Client: My target is a DUF7668 domain-containing protein from Maribacter.

Target sequence: MIDNDMHQLAYNLNNELLDYINHRNLNKLNSNYGITSAMFEEIEEVINDVGVDLKKVGLKIKGGKLLDIWEFDELNGYGVEVDLITINGERTDLTLITELDKVGEGYKLEYRQLGVM

Starting minibinder: QFETVRDAYRFLYRRRELRRNLRVRRRRVDGRYVYYLYFRDDGYDYVLVGEERDDRMYFYLYRLD

Predicted complex (target, then binder):
Amino acid sequence: MIDNDMHQLAYNLNNELLDYINHRNLNKLNSNYGITSAMFEEIEEVINDVGVDLKKVGLKIKGGKLLDIWEFDELNGYGVEVDLITINGERTDLTLITELDKVGEGYKLEYRQLGVM
Amino acid sequence: QFETVRDAYRFLYRRRELRRNLRVRRRRVDGRYVYYLYFRDDGYDYVLVGEERDDRMYFYLYRLD
């Protein structure tokens, strides 16, 4: 049931979220994703724990590849796992965990956590 | 029961009642990575600890309270 349009949407929205993280766009993080400054501090802590200095190097979605996406049984929504590398192509072991929720005629991406796996 | 941290995480995450409180952390212990998967189930706090030994992952479940 996961088609190419859903994969592309998940990719585009997670890429947007990641762009706001890379640029510390706290206003957009809060308004678009409900990420408060306290939540962003936690995100920075996780990133620092894997040895990445976000101020020096940004993060991007790992290699032209499939996000791991699945449909929830009881809700019209999807879980999304996004593996990250540095903009320089270096491995990070970071995974951005988000969800797509249907809102009206479209979808809204919800931030869940940033994990190390 | 799990081969990787990702497998353990996905097993817990697929359970709707666990998602809200599921957290995955990593610490460096004696030159190795040890993973902690914190979750809350049926009113109790748990940690699933994953550590690498002999090129395999071993997981141990502890109740924190």
């Amino acid at each position: 049931m996961i088609d190419n349009d859903m994969h592309q949407l998940a990719y585009n929205l997670n890429n947007e979220l990641l762009d706001y993280i890379n640029h510390r766009n706290l206003n957009k993080l809060n308004s678009n994703y409900g990420i408060t400054s306290a939540m962003f501090e936690e995100i920075e802590e996780v990133i620092n724990d894997v040895g990445v200095d976000l101020k020096k190097v940004g993060l991007k979605i790992k290699g032209g590849k499939l996000l791991d996406i699945w449909e929830f049984d009881e809700l019209n929504g999807y879980g999304v796992e996004v593996d990250l590398i540095t903009i320089n192509g270096e491995r990070t072991d970071l995974t951005l965990i988000t969800e797509l929720d249907k809102v009206g005629e479209g979808y809204k991406l919800e931030y869940r956590q940033l994990g190390v796996m | 029961q799990f081969e990787t941290v990702r497998d353990a995480y996905r097993f817990l995450y697929r359970r709707r009642e666990l998602r809200r409180n599921l957290r995955v952390r990593r610490r460096r212990v004696d030159g190795r990575y040890v993973y902690y998967l914190y979750f809350r189930d049926d009113g109790y706090d748990y940690v699933l600890v994953g550590e690498e030994r002999d090129d395999r992952m071993y997981f141990y479940l502890y109740r924190l309270d």

Consultant: Every structure and effect on binding here comes from computation, not experiment.

Client: The binder's Arg6, in helix 1, forms salt bridges with target Glu81 and Asp83, hydrogen-bonds to Thr95 and contacts Met117. If I introduce Arg6Lys, does predicted binding go down?

Consultant: No, it holds about steady, so the start remains the working design. Lysine keeps Asp83 and Met117 but loses Glu81 and Thr95. Its positive charge may suffice here.

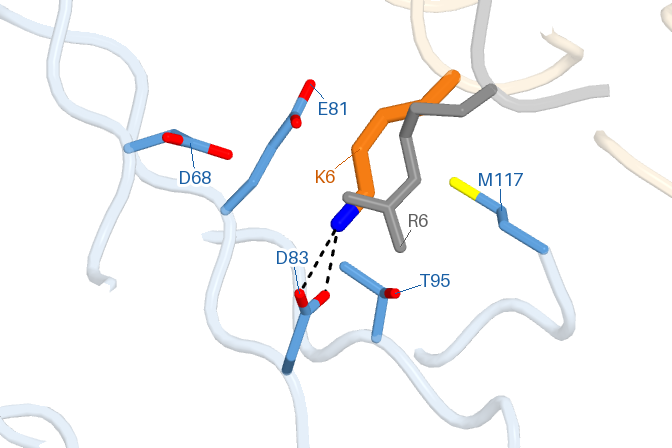
Arg6Lys, old side chain gray and new orange, with target Asp68, Glu81, Asp83, Thr95 and Met117 in blue. In every panel, a dashed line is a polar contact in that particular model; the description keeps to bonds found in a majority of the models.

Client: The next candidate pairs Arg6Lys with Asn21Asp, at a helix 2 position with no steady target contact. Is that a predicted improvement or regression?

Consultant: Neither; it performs on par and is not adopted. Lys6 behaves as before, and Asp21 also lacks steady contact, probably explaining its apparent indifference.

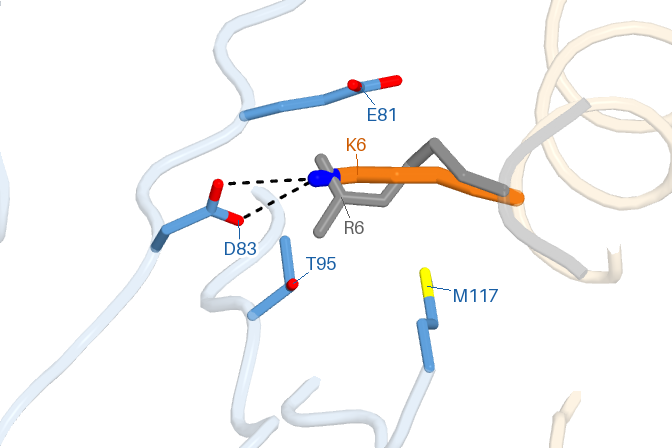
Arg6Lys with target Glu81, Asp83, Thr95 and Met117.

Client: Does Arg6Val, at that same salt-bridging position, weaken or strengthen the modelled grip?

Consultant: It weakens it, and no reliable binding arrangement emerges. Short, uncharged valine presumably cannot serve the target's acidic patch as arginine or lysine can.

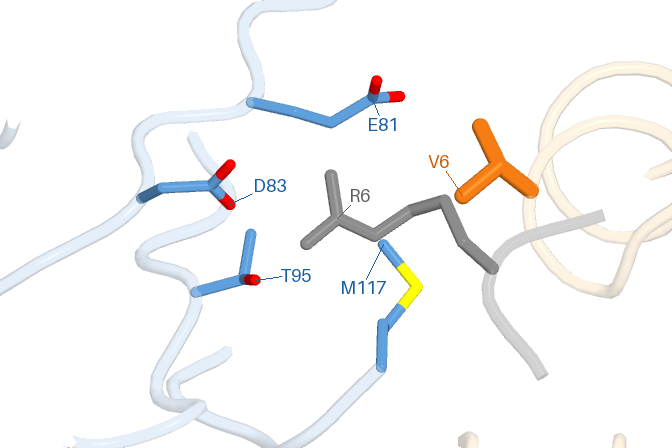
Arg6Val with target Glu81, Asp83, Thr95 and Met117.

Client: Binder Arg16, in helix 2, lies against target Glu74 and Leu75, pairing with the glutamate. Val24, in strand 1, grazes target Gln113, Gly115 and Val116. With Arg16Pro and Val24Leu, does predicted binding fall?

Consultant: No, it rises greatly, and this becomes the working design. Pro16 has no steady contact, while Leu24 meets Met117 and makes a backbone hydrogen bond to Gln113. Binder Arg10 also gains target Trp70, and Tyr13 a hydrogen bond to target Arg112. Leucine's reach may help, or proline may reshape the binder; their contributions cannot be separated.

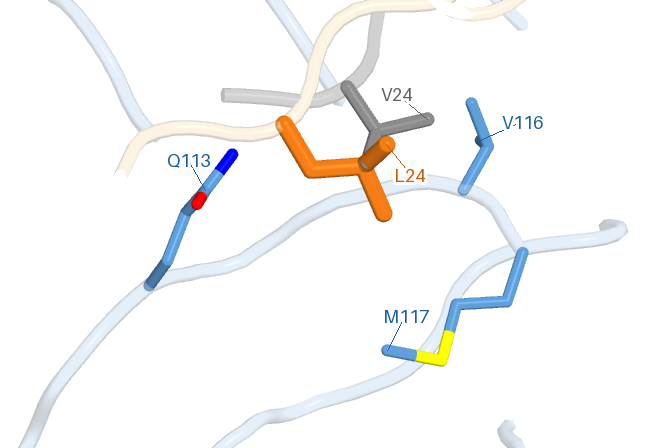
Val24Leu with target Gln113, Val116 and Met117.

Client: Binder Arg23, in strand 1, pairs with target Glu42, next to Leu24 on Gln113 and Met117. Is Arg23Leu with Leu24Phe expected to improve on the working design or regress?

Consultant: It regresses. Leu23 merely brushes Gln113, though Phe24 keeps the backbone bond and spreads across Ile97, Gln113 and Gly115 through Met117. The lost salt bridge or an oversized ring could outweigh that broader contact.

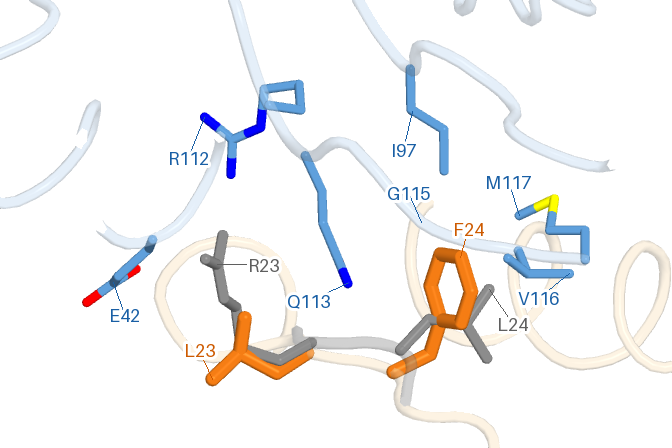
Arg23Leu and Leu24Phe with target Glu42, Ile97, Gln113, Val116 and Met117.

Client: Binder Tyr13, in helix 1, rests on target Trp70, Phe72 and Arg112 and hydrogen-bonds to Glu99 and Arg112. Arg20, in helix 2, skims that target arginine. Do Tyr13Phe and Arg20Gln loosen or tighten the predicted grip?

Consultant: They loosen it. Phe13 keeps the packing but loses both hydrogen bonds, while Gln20 stays peripheral. The missing hydroxyl is the likelier cause, though it is not isolated.

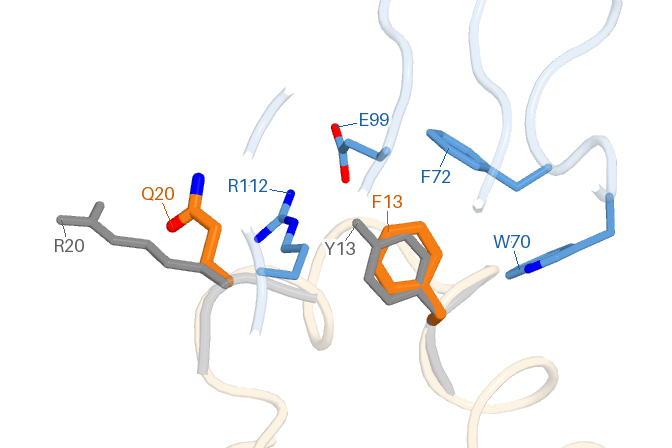
Tyr13Phe and Arg20Gln with target Trp70, Phe72, Glu99 and Arg112.

Client: The binder's loop residue Leu22 only grazes target Gln113, while Leu24 engages Gln113 and Met117. If I introduce Leu22Ile and Leu24Ala, does computed binding go down?

Consultant: Yes, sharply. Both new residues make backbone hydrogen bonds to Gln113, and Ala24 touches Gly115 and bonds to Val116's backbone, but loses Met117. Backbone bonds may not compensate for leucine's hydrophobic packing, although Ile22 could share the blame.

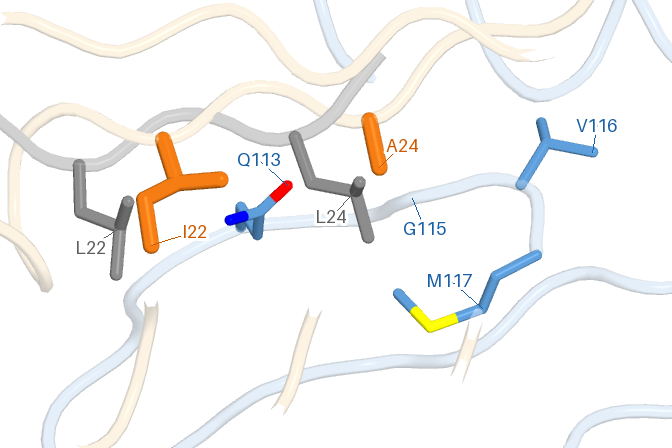
Leu22Ile and Leu24Ala with target Gln113, Gly115, Val116 and Met117.

Client: Binder Arg10, in helix 1, pairs with target Asp68 and Glu81 and leans on Trp70. Arg26, in strand 1, pairs with target Asp93 and touches Val116. Are Arg10Tyr and Arg26Ile a predicted improvement or regression?

Consultant: A large regression, with no dependable placement on the target. Both charges vanish, so losing either arginine's salt bridges could be responsible.

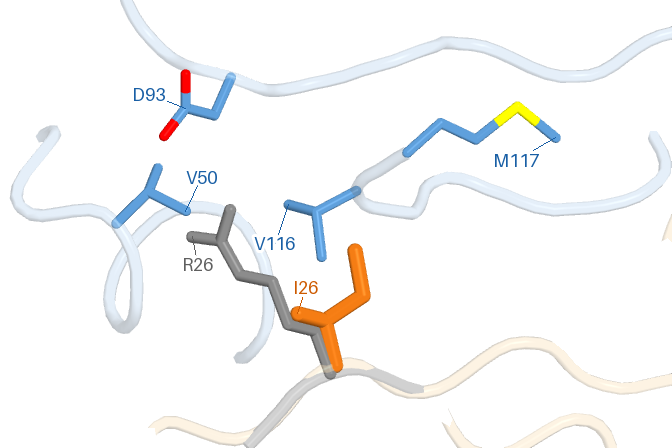
Arg26Ile, laid onto the earlier design's pose, with target Val50, Asp93, Val116 and Met117.

Client: In the working design, Arg6 reaches target Asp68 as well as Glu81, Asp83 and Met117. Does Arg6Lys weaken or strengthen the modelled grip now?

Consultant: It weakens it greatly. Lysine retains only Asp83 and Met117, and binder Arg10, Tyr13 and Arg14 lose contacts too. Arginine's broad, charged tip apparently links this larger acidic cluster as lysine cannot. A replacement tolerated in one design can be costly in another.

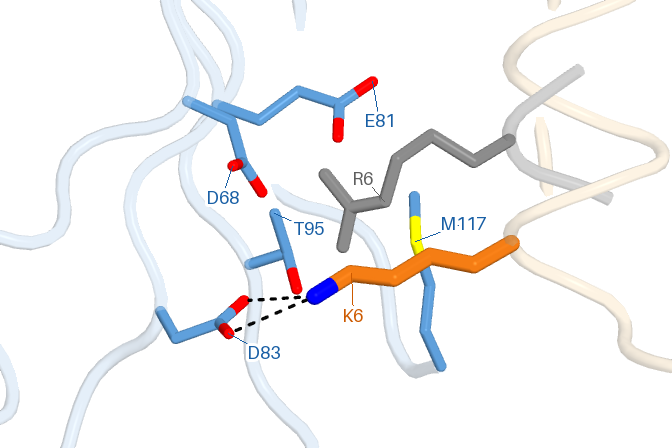
Arg6Lys with target Asp68, Glu81, Asp83, Thr95 and Met117.

Client: Binder Tyr9, in helix 1, sits on target Ile97 and Met117, and Arg23 pairs with Glu42. With Tyr9Phe and Arg23Ser, does predicted binding drop?

Consultant: Yes, steeply. Phe9 keeps both contacts, but Ser23 gives up the salt bridge and hardly reaches Gln113. Binder Tyr35 also loses Met117. As with Leu23, the missing charge is a suspect, but Tyr9's hydroxyl may matter too.

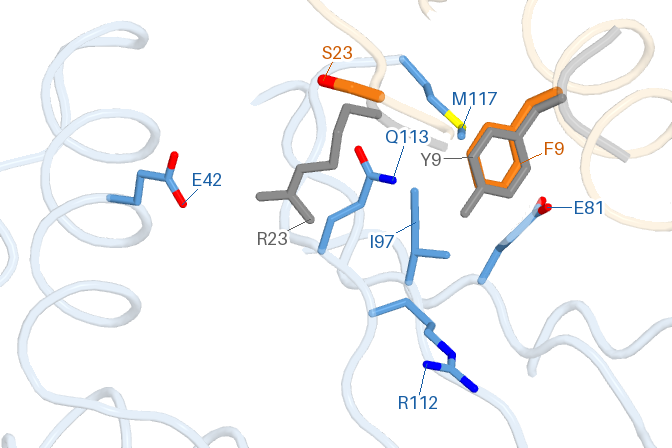
Tyr9Phe and Arg23Ser with target Glu42, Glu81, Ile97, Gln113 and Met117.

Client: What about Arg10Gln with Arg23Leu, where the arginines meet target Asp68, Glu81 and Trp70, and Glu42, respectively? Is the prediction an improvement or a regression?

Consultant: A severe regression, leaving the binding arrangement uncertain. Glutamine can hydrogen-bond but cannot form salt bridges, which probably matters here, although Leu23 clouds the attribution.

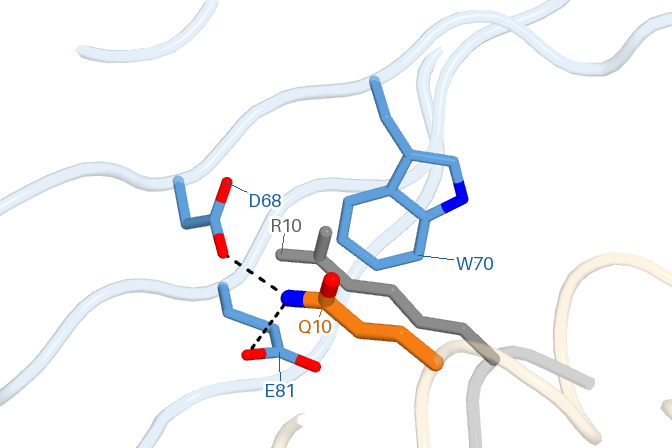
Arg10Gln with target Asp68, Trp70 and Glu81.

Client: Take Arg10 again, beside those target acids, and Leu22, at the edge of Gln113. Do Arg10Asp and Leu22Gln weaken or strengthen the expected grip?

Consultant: They weaken it drastically, again without a trustworthy pose. Aspartate would likely repel Asp68 and Glu81. Tyrosine, glutamine and aspartate all point to a need for positive charge here, though each comes with a second replacement.

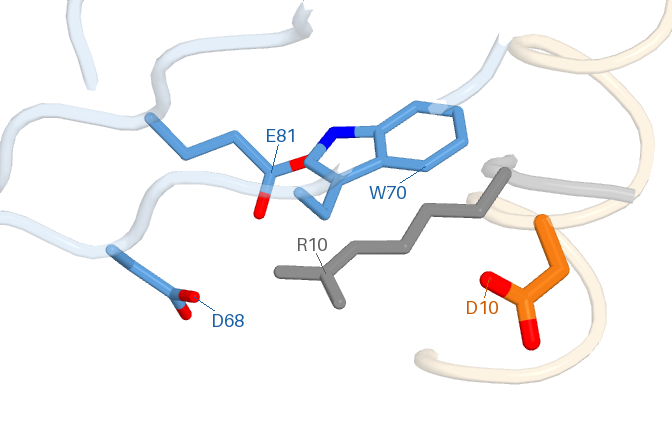
Arg10Asp, laid onto the earlier design's pose, with target Asp68, Trp70 and Glu81.

Client: Binder Arg14, in helix 1, lies against target Trp70 and Phe72. If I introduce Arg14Gln, does modelled binding go down?

Consultant: Yes, by a lot. Glutamine keeps Trp70 and gains a hydrogen bond to Asp73, but loses Phe72. Arginine's length and flat, charged tip probably suit these aromatic rings better.

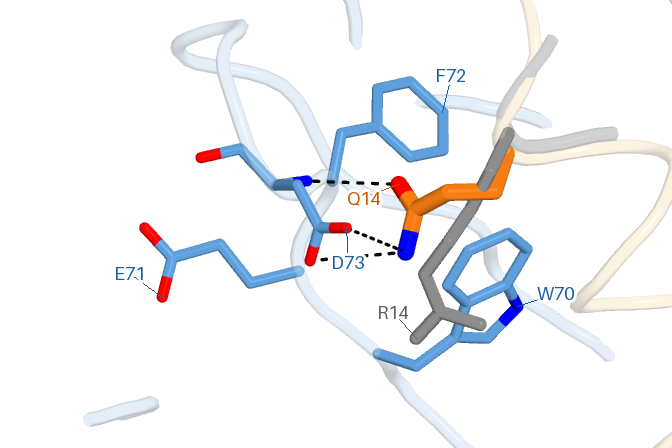
Arg14Gln with target Trp70, Glu71, Phe72 and Asp73.

Client: Binder Arg26 pairs with target Asp93 and touches Val116. Is Arg26Ala alone a predicted improvement or regression?

Consultant: A large improvement, making it the working design. Alanine keeps Val116, binder Tyr33 now touches and hydrogen-bonds to Asp93, and binder Val5 gains Met117. The smaller side chain may make room for Tyr33. That salt bridge seems dispensable, shifting suspicion in the Arg10Tyr and Arg26Ile pair toward Tyr10, though isoleucine's bulk might also hurt.

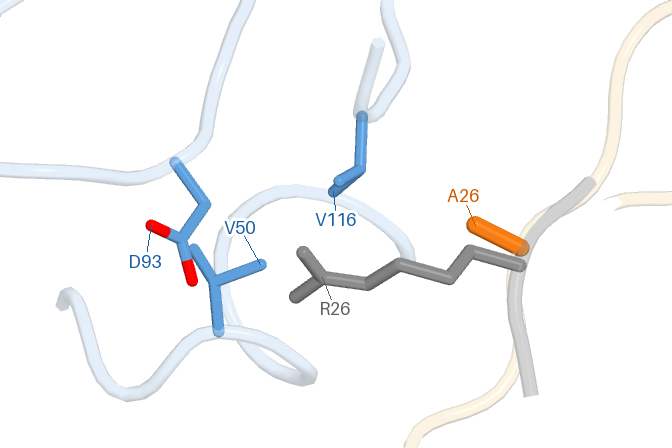
Arg26Ala with target Val50, Asp93 and Val116.

Client: Arg6 holds the target's acidic cluster and Met117, and Arg14 contacts Trp70 and Phe72. Do Arg6Val and Arg14Phe loosen or tighten the computed grip?

Consultant: They loosen it greatly. Val6 keeps only Met117, and Phe14 only Phe72. Valine already hurts alone in the starting design, so the lost salt bridges plausibly contribute; phenylalanine's share is unclear.

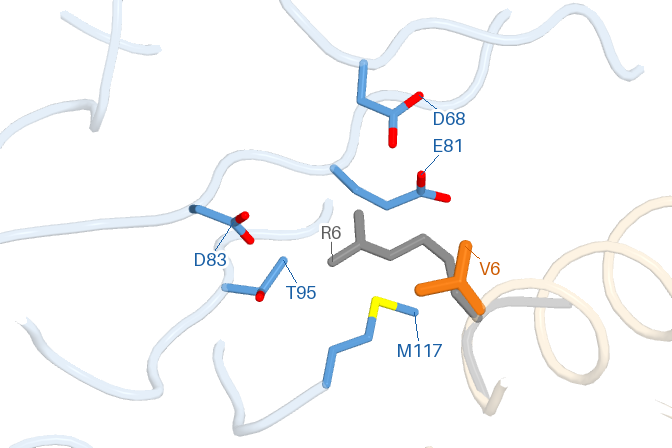
Arg6Val with target Asp68, Glu81, Asp83, Thr95 and Met117.

Client: Binder Leu22 lightly touches target Arg112 and Gln113. With Leu22Thr, does predicted binding decline?

Consultant: Yes, it drops. Thr22 has no steady contact. Binder Arg14 gains Asp73, but Arg10 loses Asp68 and Arg19 its backbone bond to target Arg112. Leucine may help shape the loop, since its slight contacts explain little.

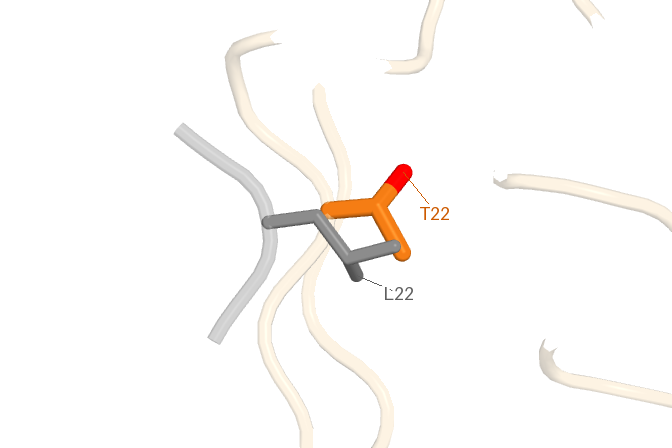
Arg6 aside, this close-up shows Leu22Thr, with no target residue near enough to be drawn.

Client: Which design comes out best, and what does this target want?

Consultant: The best carries Arg16Pro, Val24Leu and Arg26Ala. It is predicted to bind far better than the start, with a confidently modelled interface.

Final sequence: QFETVRDAYRFLYRRPELRRNLRLRARRVDGRYVYYLYFRDDGYDYVLVGEERDDRMYFYLYRLD

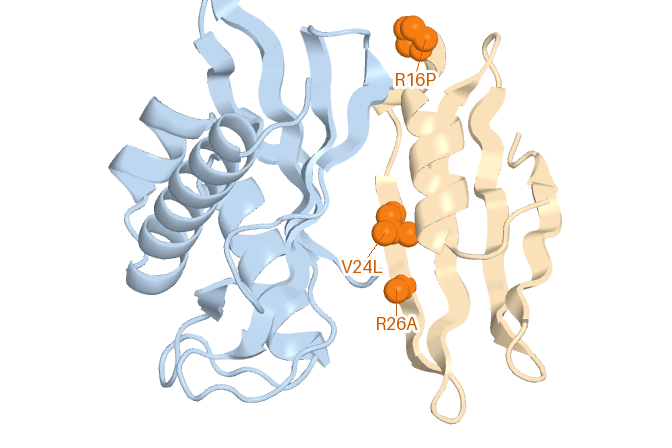
The final complex, target pale blue and binder pale orange, with side chains differing from the start as orange spheres.

Consultant: The predictions favor a positively charged helix 1, with Arg6 and Arg10 facing the target's Asp68, Glu81 and Asp83 cluster, and Arg14 against Trp70 and Phe72. Binder Tyr13 combines aromatic packing with hydrogen bonds to target Glu99 and Arg112, while Tyr9 covers Ile97 and Met117.

Along the binder's strands, they favor a medium hydrophobic residue at 24 against target Met117, and a small one at 26 against Val116, with binder Tyr33 and Arg28 engaging Asp93. Pro16 and Leu22 are worth keeping despite little direct contact. The case for Arg23 is less certain: it is only ever replaced alongside another residue, and in the final model it sits near the like-charged target Arg112.

They argue against neutral or acidic residues at 6 and 10, shortening Arg14, removing Tyr13's hydroxyl, and trading Leu24 for something much smaller or larger, though several of those warnings rest on paired replacements.